User: The target is a ribbon-helix-helix CopG domain-containing protein from Alphaproteobacteria.

Target sequence: MATHTQPKPSTLSQRKRAKAQSEQGYKRMSMALSPKAVEIVERVKASKGFTSREAAINAILERIGDDMFLQQEFLAVSG

Starting minibinder, 77 residues: MSRVERRFKSEHMDALIVMAALDPKSKDYKRLKKLAREARRAMELYKNGEMSEEEADKIIDKLARETDRIFEREFGQ

Predicted complex (target, then binder):
């Protein structure tokens, strides 16, 4: 009789999934940022305790993506 | 594109980015949301010839000053 029990997912399994998501979901881009944009990113990074500028930028962009008002406003001015 | 339109886009963008770093339920977020809406409406009126450059600048000034004040309070020092 086959057991119905799968190997328990472990912290290792969760780490593998997180790693795969990071590797598949991250795209590297080169960009130049205005001095004001750099100031904003650096201050947000410091205030919120992000480990990198990339993390701060991603958090900002993801928040915009999760906020219907911000999405609408960015679309309204991107002509 | 006019000077005031370029200014609006820059200040509006700054405000939206600051808002993205704020709690959506906070007073600061709601205040910037209101001012950002007012500035965009003013820009629409300016582009339609229904608002002067001076009037539009004042509304953009208000958004810019409040954005800077909130940013410094939340993320400065």
């Amino acid at each position: 009789m086959a057991t119905h029990t799968q190997p328990k997912p472990s912290t290792l399994s969760q780490r593998k999934r997180a790693k795969a998501q990071s590797e598949q979901g991250y795209k590297r881009m080169s960009m130049a940022l205005s001095p004001k944009a750099v100031e904003i990113v650096e201050r947000v990074k410091a205030s919120k305790g992000f480990t990198s500028r990339e993390a701060a930028i991603n958090a900002i962009l993801e928040r915009i993506g999760d906020d219907m008002f911000l999405q609408q406003e960015f679309l309204a001015v991107s002509g | 594109m006019s000077r005031v339109e370029r200014r609006f886009k820059s200040e509006h963008m700054d405000a939206l980015i600051v808002m993205a770093a704020l709690d959506p339920k906070s007073k600061d977020y709601k205040r910037l949301k209101k001012l950002a809406r007012e500035a965009r409406r003013a820009m629409e009126l300016y582009k339609n010839g229904e608002m002067s450059e001076e009037e539009a600048d004042k509304i953009i000034d208000k958004l810019a000053r409040e954005t800077d004040r909130i940013f410094e309070r939340e993320f400065g020092q």

How does this design sit on the target?

Advisor: All structures and outcomes here are computed predictions, not laboratory measurements. The binder's first helix lies along a largely hydrophobic surface, with Ile17 against target Ile40, and Met13, Leu16 and Met19 covering target Phe69, Leu70 and Phe74. Its second helix reaches target Asp67, Phe69 and Glu73. Its third helix and tail meet the target helix bearing Lys36, Ile40 and Arg43.

User: What does F71L do in the third helix?

Advisor: Computed binding goes up, and this design becomes the parent sequence, the base for further substitutions. Leucine rests against target Ile40 and Arg43, as phenylalanine does. Binder Asp14 loses its salt bridge to target Lys36, but Asp14 and Val18 now reach target Ile40, and Ala20 reaches target Ile60. The smaller side chain may let the first helix settle closer.

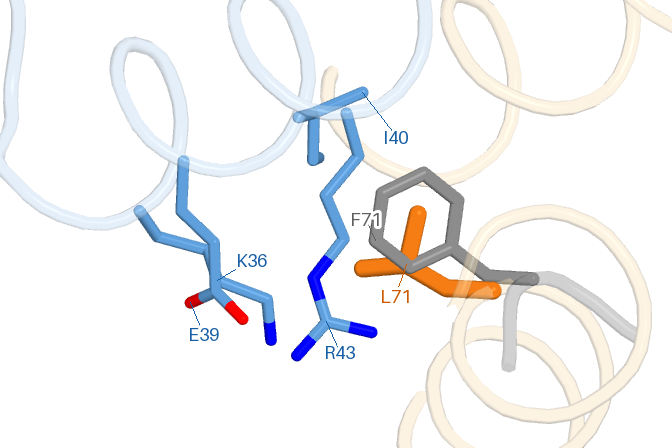
F71L near target Ile40 and Arg43, with the old side chain gray, the new one orange and target residues blue. The close-ups each come from a single predicted structure, whose polar contacts are dashed; the text counts only contacts that most of the models share.

User: How about D14E with I17M, both in the first helix?

Advisor: The prediction is about level, so the parent sequence stays. Glu14 adds target Lys36 to the existing Ile40 contact, while Met17 keeps target Ile40 and Ile60 and adds Ala37. The longer side chains touch more of the target without an evident benefit.

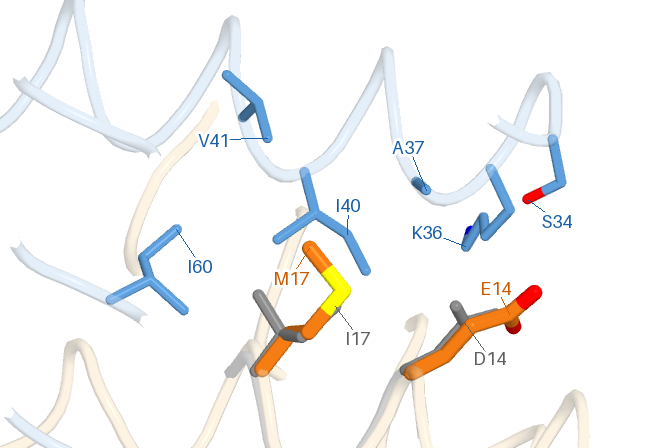
D14E and I17M with target Lys36, Ala37, Ile40 and Ile60.

User: And D14E with its neighbour A15K?

Advisor: That design is inferior by the score. Glu14 gains a hydrogen bond to target Ser34 and contact with Lys36. Lys15 forms a salt bridge with target Glu73, where alanine has no consistent partner. However, binder Arg40 stops packing against Glu73, and Phe8 leaves target Val77. Lys15 may compete with Arg40, though it is not tested alone.

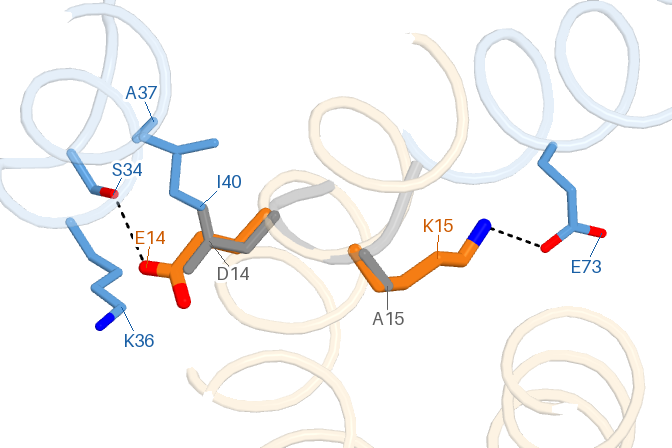
D14E and A15K with target Ser34, Lys36, Ile40 and Glu73.

User: What about D14N together with A36V in the second helix?

Advisor: The pair comes out ahead in the prediction, and both substitutions are carried forward. Neutral Asn14 touches target Lys36 as well as Ile40. Binder Val36 sits against target Phe69 and Glu73, which alanine only grazes. Valine plausibly fills a small gap, but either change could supply the gain.

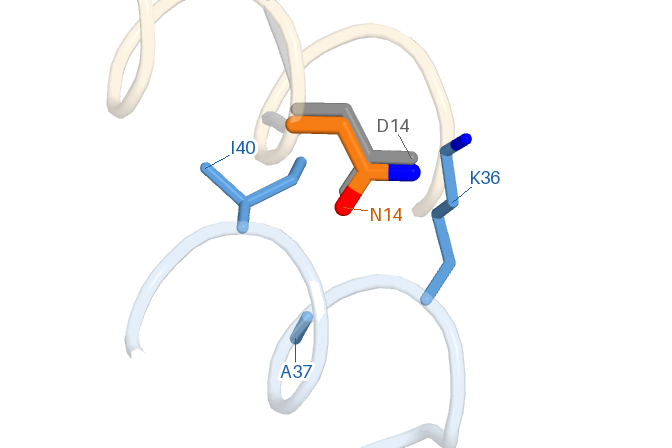
D14N beside target Lys36, Ala37 and Ile40.

User: What happens with L16F in the first helix and Y29R in the second?

Advisor: Computed binding goes down sharply. In the parent sequence, Leu16 lies against target Glu73 and Phe74, and Tyr29 hydrogen-bonds to target Asp67. The new design cannot be placed reliably, so its contacts are unknown. Crowding by the new ring and loss of the hydrogen bond are both possible causes.

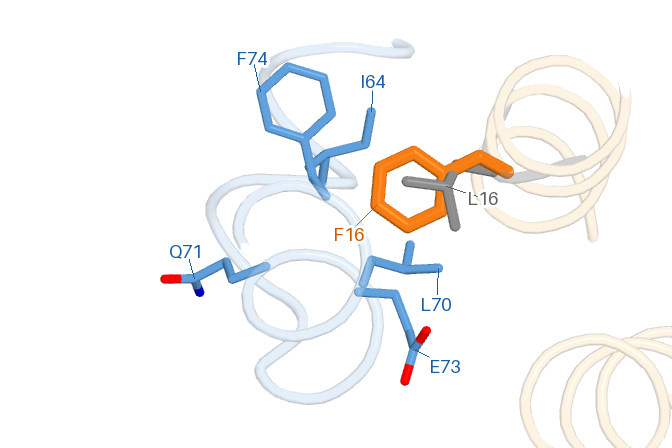
L16F with target Leu70, Glu73 and Phe74.

User: And R37F in the second helix, combined with L71K?

Advisor: This design is far inferior by the score, with no dependable bound arrangement. It replaces Arg37, which leans on target Phe69, and Leu71, which meets target Ile40 and Arg43. Lysine would put positive charge beside a hydrophobic residue and an arginine, a likely penalty, but R37F may contribute too.

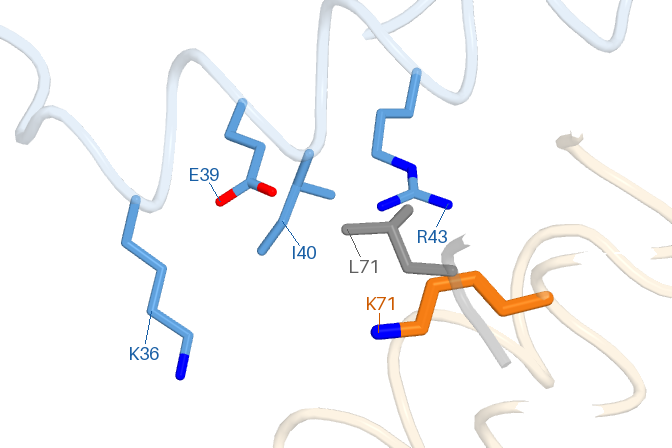
L71K with target Lys36, Glu39, Ile40 and Arg43.

User: What does V18L do in the first helix?

Advisor: It is superior by the score and joins the parent sequence. Val18 rests on target Ile40, whereas Leu18 only brushes it, so the contacts do not explain the gain.

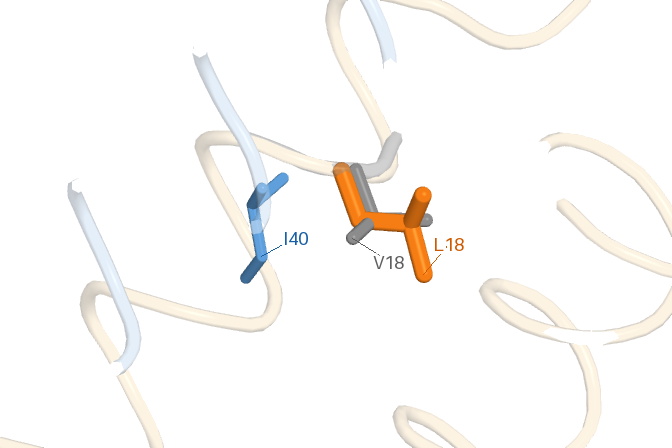
V18L near target Ile40.

User: How about E72D in the third helix with G76P in the tail?

Advisor: Computed binding goes up, and both are kept. Glu72 forms a salt bridge with target Arg43 but lies near the negative charge of target Glu39. The shorter Asp72 keeps the bridge without that close approach. Pro76, like glycine, hardly touches Arg43, yet binder Phe75 gains target Lys48 and Gln77 gains target Arg43. Less repulsion, a stiffer tail or both could be responsible.

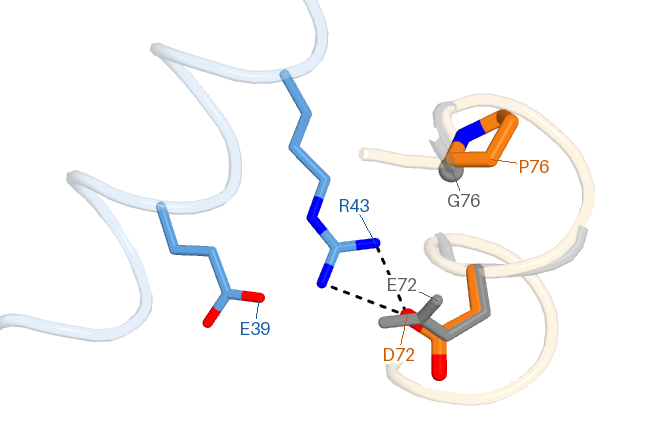
E72D and G76P with target Glu39 and Arg43.

User: What about F75I, also in the tail?

Advisor: It comes out behind in the prediction. Phe75 spans target Arg43, Val44, Ser47 and Lys48, with a backbone hydrogen bond to Arg43. Isoleucine retains only the packing against Arg43 and Val44. This stretch seems to suit the reach of a broad ring.

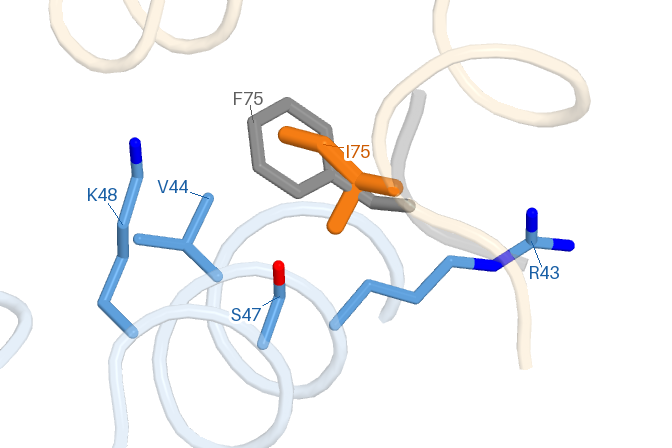
F75I with target Arg43, Val44, Ser47 and Lys48.

User: And A21Q in the first helix, with R37V?

Advisor: Computed binding goes down. Val37 still meets target Phe69 and Gln21 still meets target Val44, but alanine's backbone hydrogen bond to target Lys48 disappears. Binder Phe75 loses Val44 and Lys48, while Ala20 trades target Ile60 for a backbone hydrogen bond to target Arg63. Glutamine may crowd the tail, though its effect is not isolated.

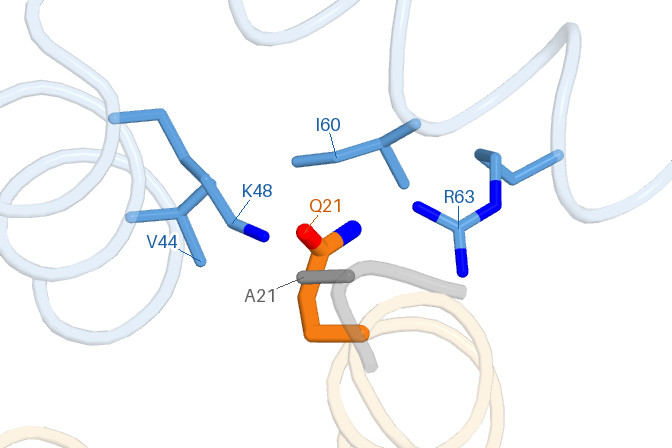
A21Q with target Val44, Lys48, Ile60 and Arg63.

User: What does D68L do in the third helix?

Advisor: Computed binding is essentially unchanged, and the parent sequence stands. Leucine swaps the salt bridge to target Lys36 for packing against it, and binder Glu11 pairs with that lysine instead, which may compensate.

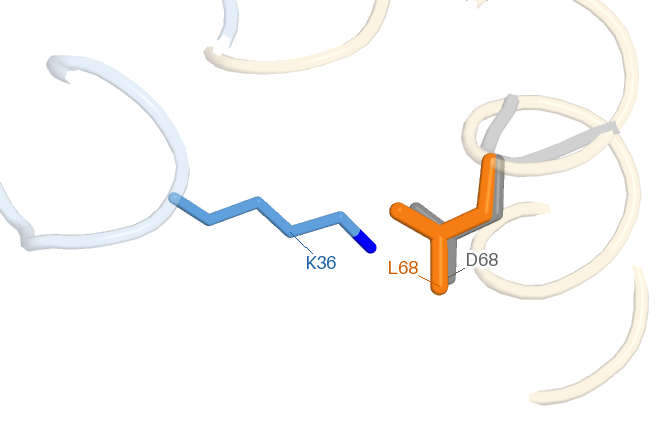
D68L beside target Lys36.

User: And F8L, early in the first helix?

Advisor: It roughly ties by the score and is not adopted. Leucine gives up the ring's contact with target Val77. Binder Ala21 and Phe75 also lose their links to target Lys48, while Arg40 gains target Ala76. The Phe8 contact therefore looks dispensable.

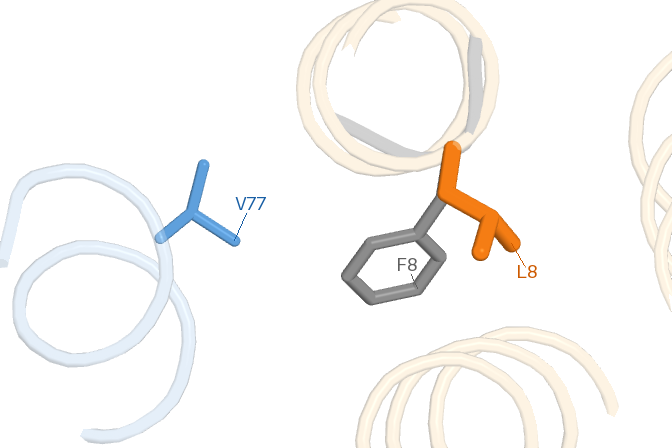
F8L near target Val77.

User: What happens with N14Y and L71R?

Advisor: The design falls far behind in the prediction. Tyr14 keeps asparagine's partners, target Lys36 and Ile40. Arg71 loses Ile40 and brings its positive charge close to target Arg43, and binder Asp68 loses its bridge to Lys36. Repulsion would fit the earlier design with Lys71, but both designs carry a second substitution.

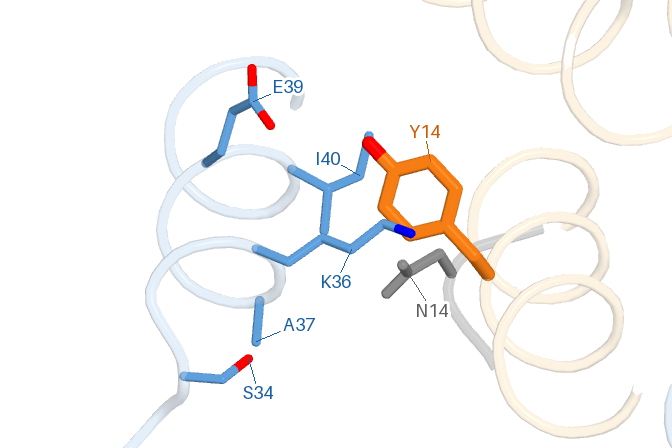
N14Y with target Ser34, Lys36, Ala37 and Ile40.

User: How about N14G with M19F, both in the first helix?

Advisor: Computed binding goes down steeply. Gly14 barely reaches target Lys36 and Ile40, while Phe19 keeps methionine's contacts with target Phe69 and Leu70. Binder Ala21 also loses its backbone hydrogen bond to target Lys48. Glycine removes packing and tends to destabilize helices, and the rigid ring may fit less well than methionine, so either could matter.

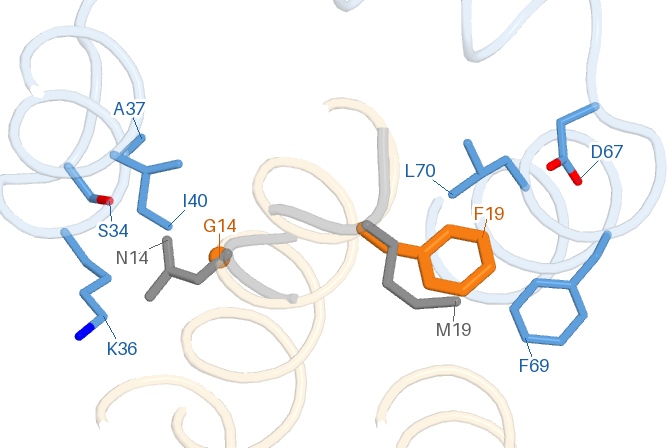
N14G and M19F with target Lys36, Ile40, Phe69 and Leu70.

User: What does L71Q do on its own?

Advisor: It is inferior by the score. Glutamine still touches target Ile40 and Arg43 and adds a hydrogen bond to target Lys36. That bond apparently does not repay the cost of placing a polar amide against Ile40.

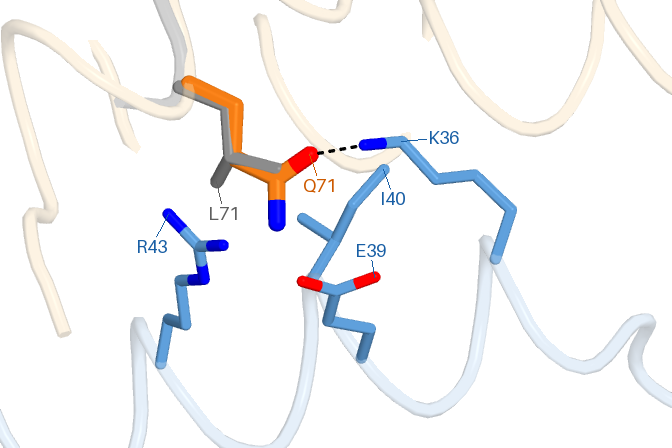
L71Q with target Lys36, Ile40 and Arg43.

User: And L71F, restoring the starting residue?

Advisor: It comes out far behind in the prediction, so Leu71 stays. Both residues contact target Ile40 and Arg43, and binder Ala20 even gains target Ile64, so the contacts alone do not explain the drop. Together with F71L, the result suggests that leucine's size and shape fit this site better.

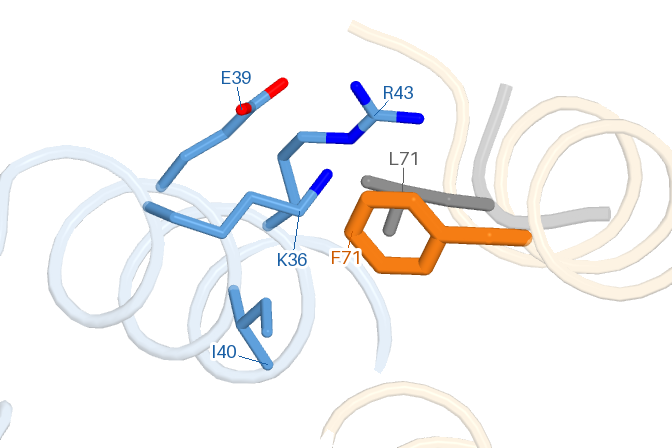
L71F with target Lys36, Glu39, Ile40 and Arg43.

User: Which design is best overall?

Advisor: The one carrying D14N, V18L, A36V, F71L, E72D and G76P. It is far superior to the start by the score, and its interface is predicted with confidence.

Final sequence: MSRVERRFKSEHMNALILMAALDPKSKDYKRLKKLVREARRAMELYKNGEMSEEEADKIIDKLARETDRILDREFPQ

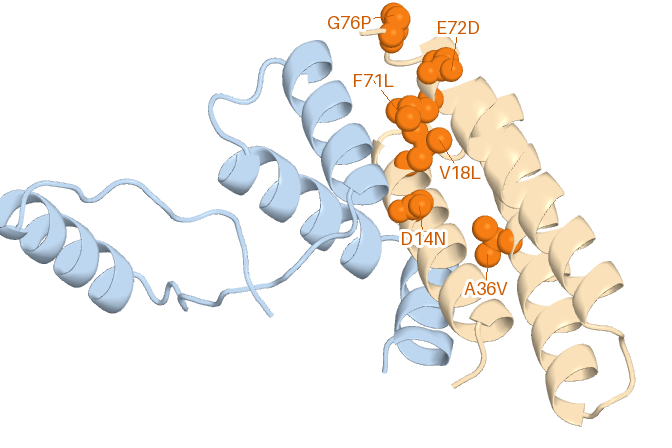
The final complex, with the target pale blue, the binder pale orange and side chains that differ from the start as orange spheres.

User: What does this target want from a binder?

Advisor: The predictions favor close hydrophobic packing around target Ile40, from binder Ile17 and especially a medium-sized aliphatic residue, leucine, at position 71. They also favor an aromatic ring at binder position 75 along target Arg43 to Lys48, and leucine at 18, for unclear reasons. Binder Asn14 with Val36, and Asp72 with Pro76, are supported only as pairs.

Around target Phe69, Leu70 and Phe74, the modelled interface uses nonpolar binder Met13, Leu16, Met19 and Val36. Polar partners border it: binder His12 and Arg40 for target Glu73, Tyr29 for target Asp67, and acidic side chains for target Lys36 and Arg43. Binder positions 8 and 68 tolerate leucine.

The predictions disfavor phenylalanine or glutamine at binder position 71 and isoleucine at 75. Paired substitutions also argue, less directly, against positive charge at 15 or 71, glycine at 14, and extra bulk at 16 or 21. An added hydrogen bond or salt bridge does not by itself raise computed binding, so it needs weighing against the packing it may disturb.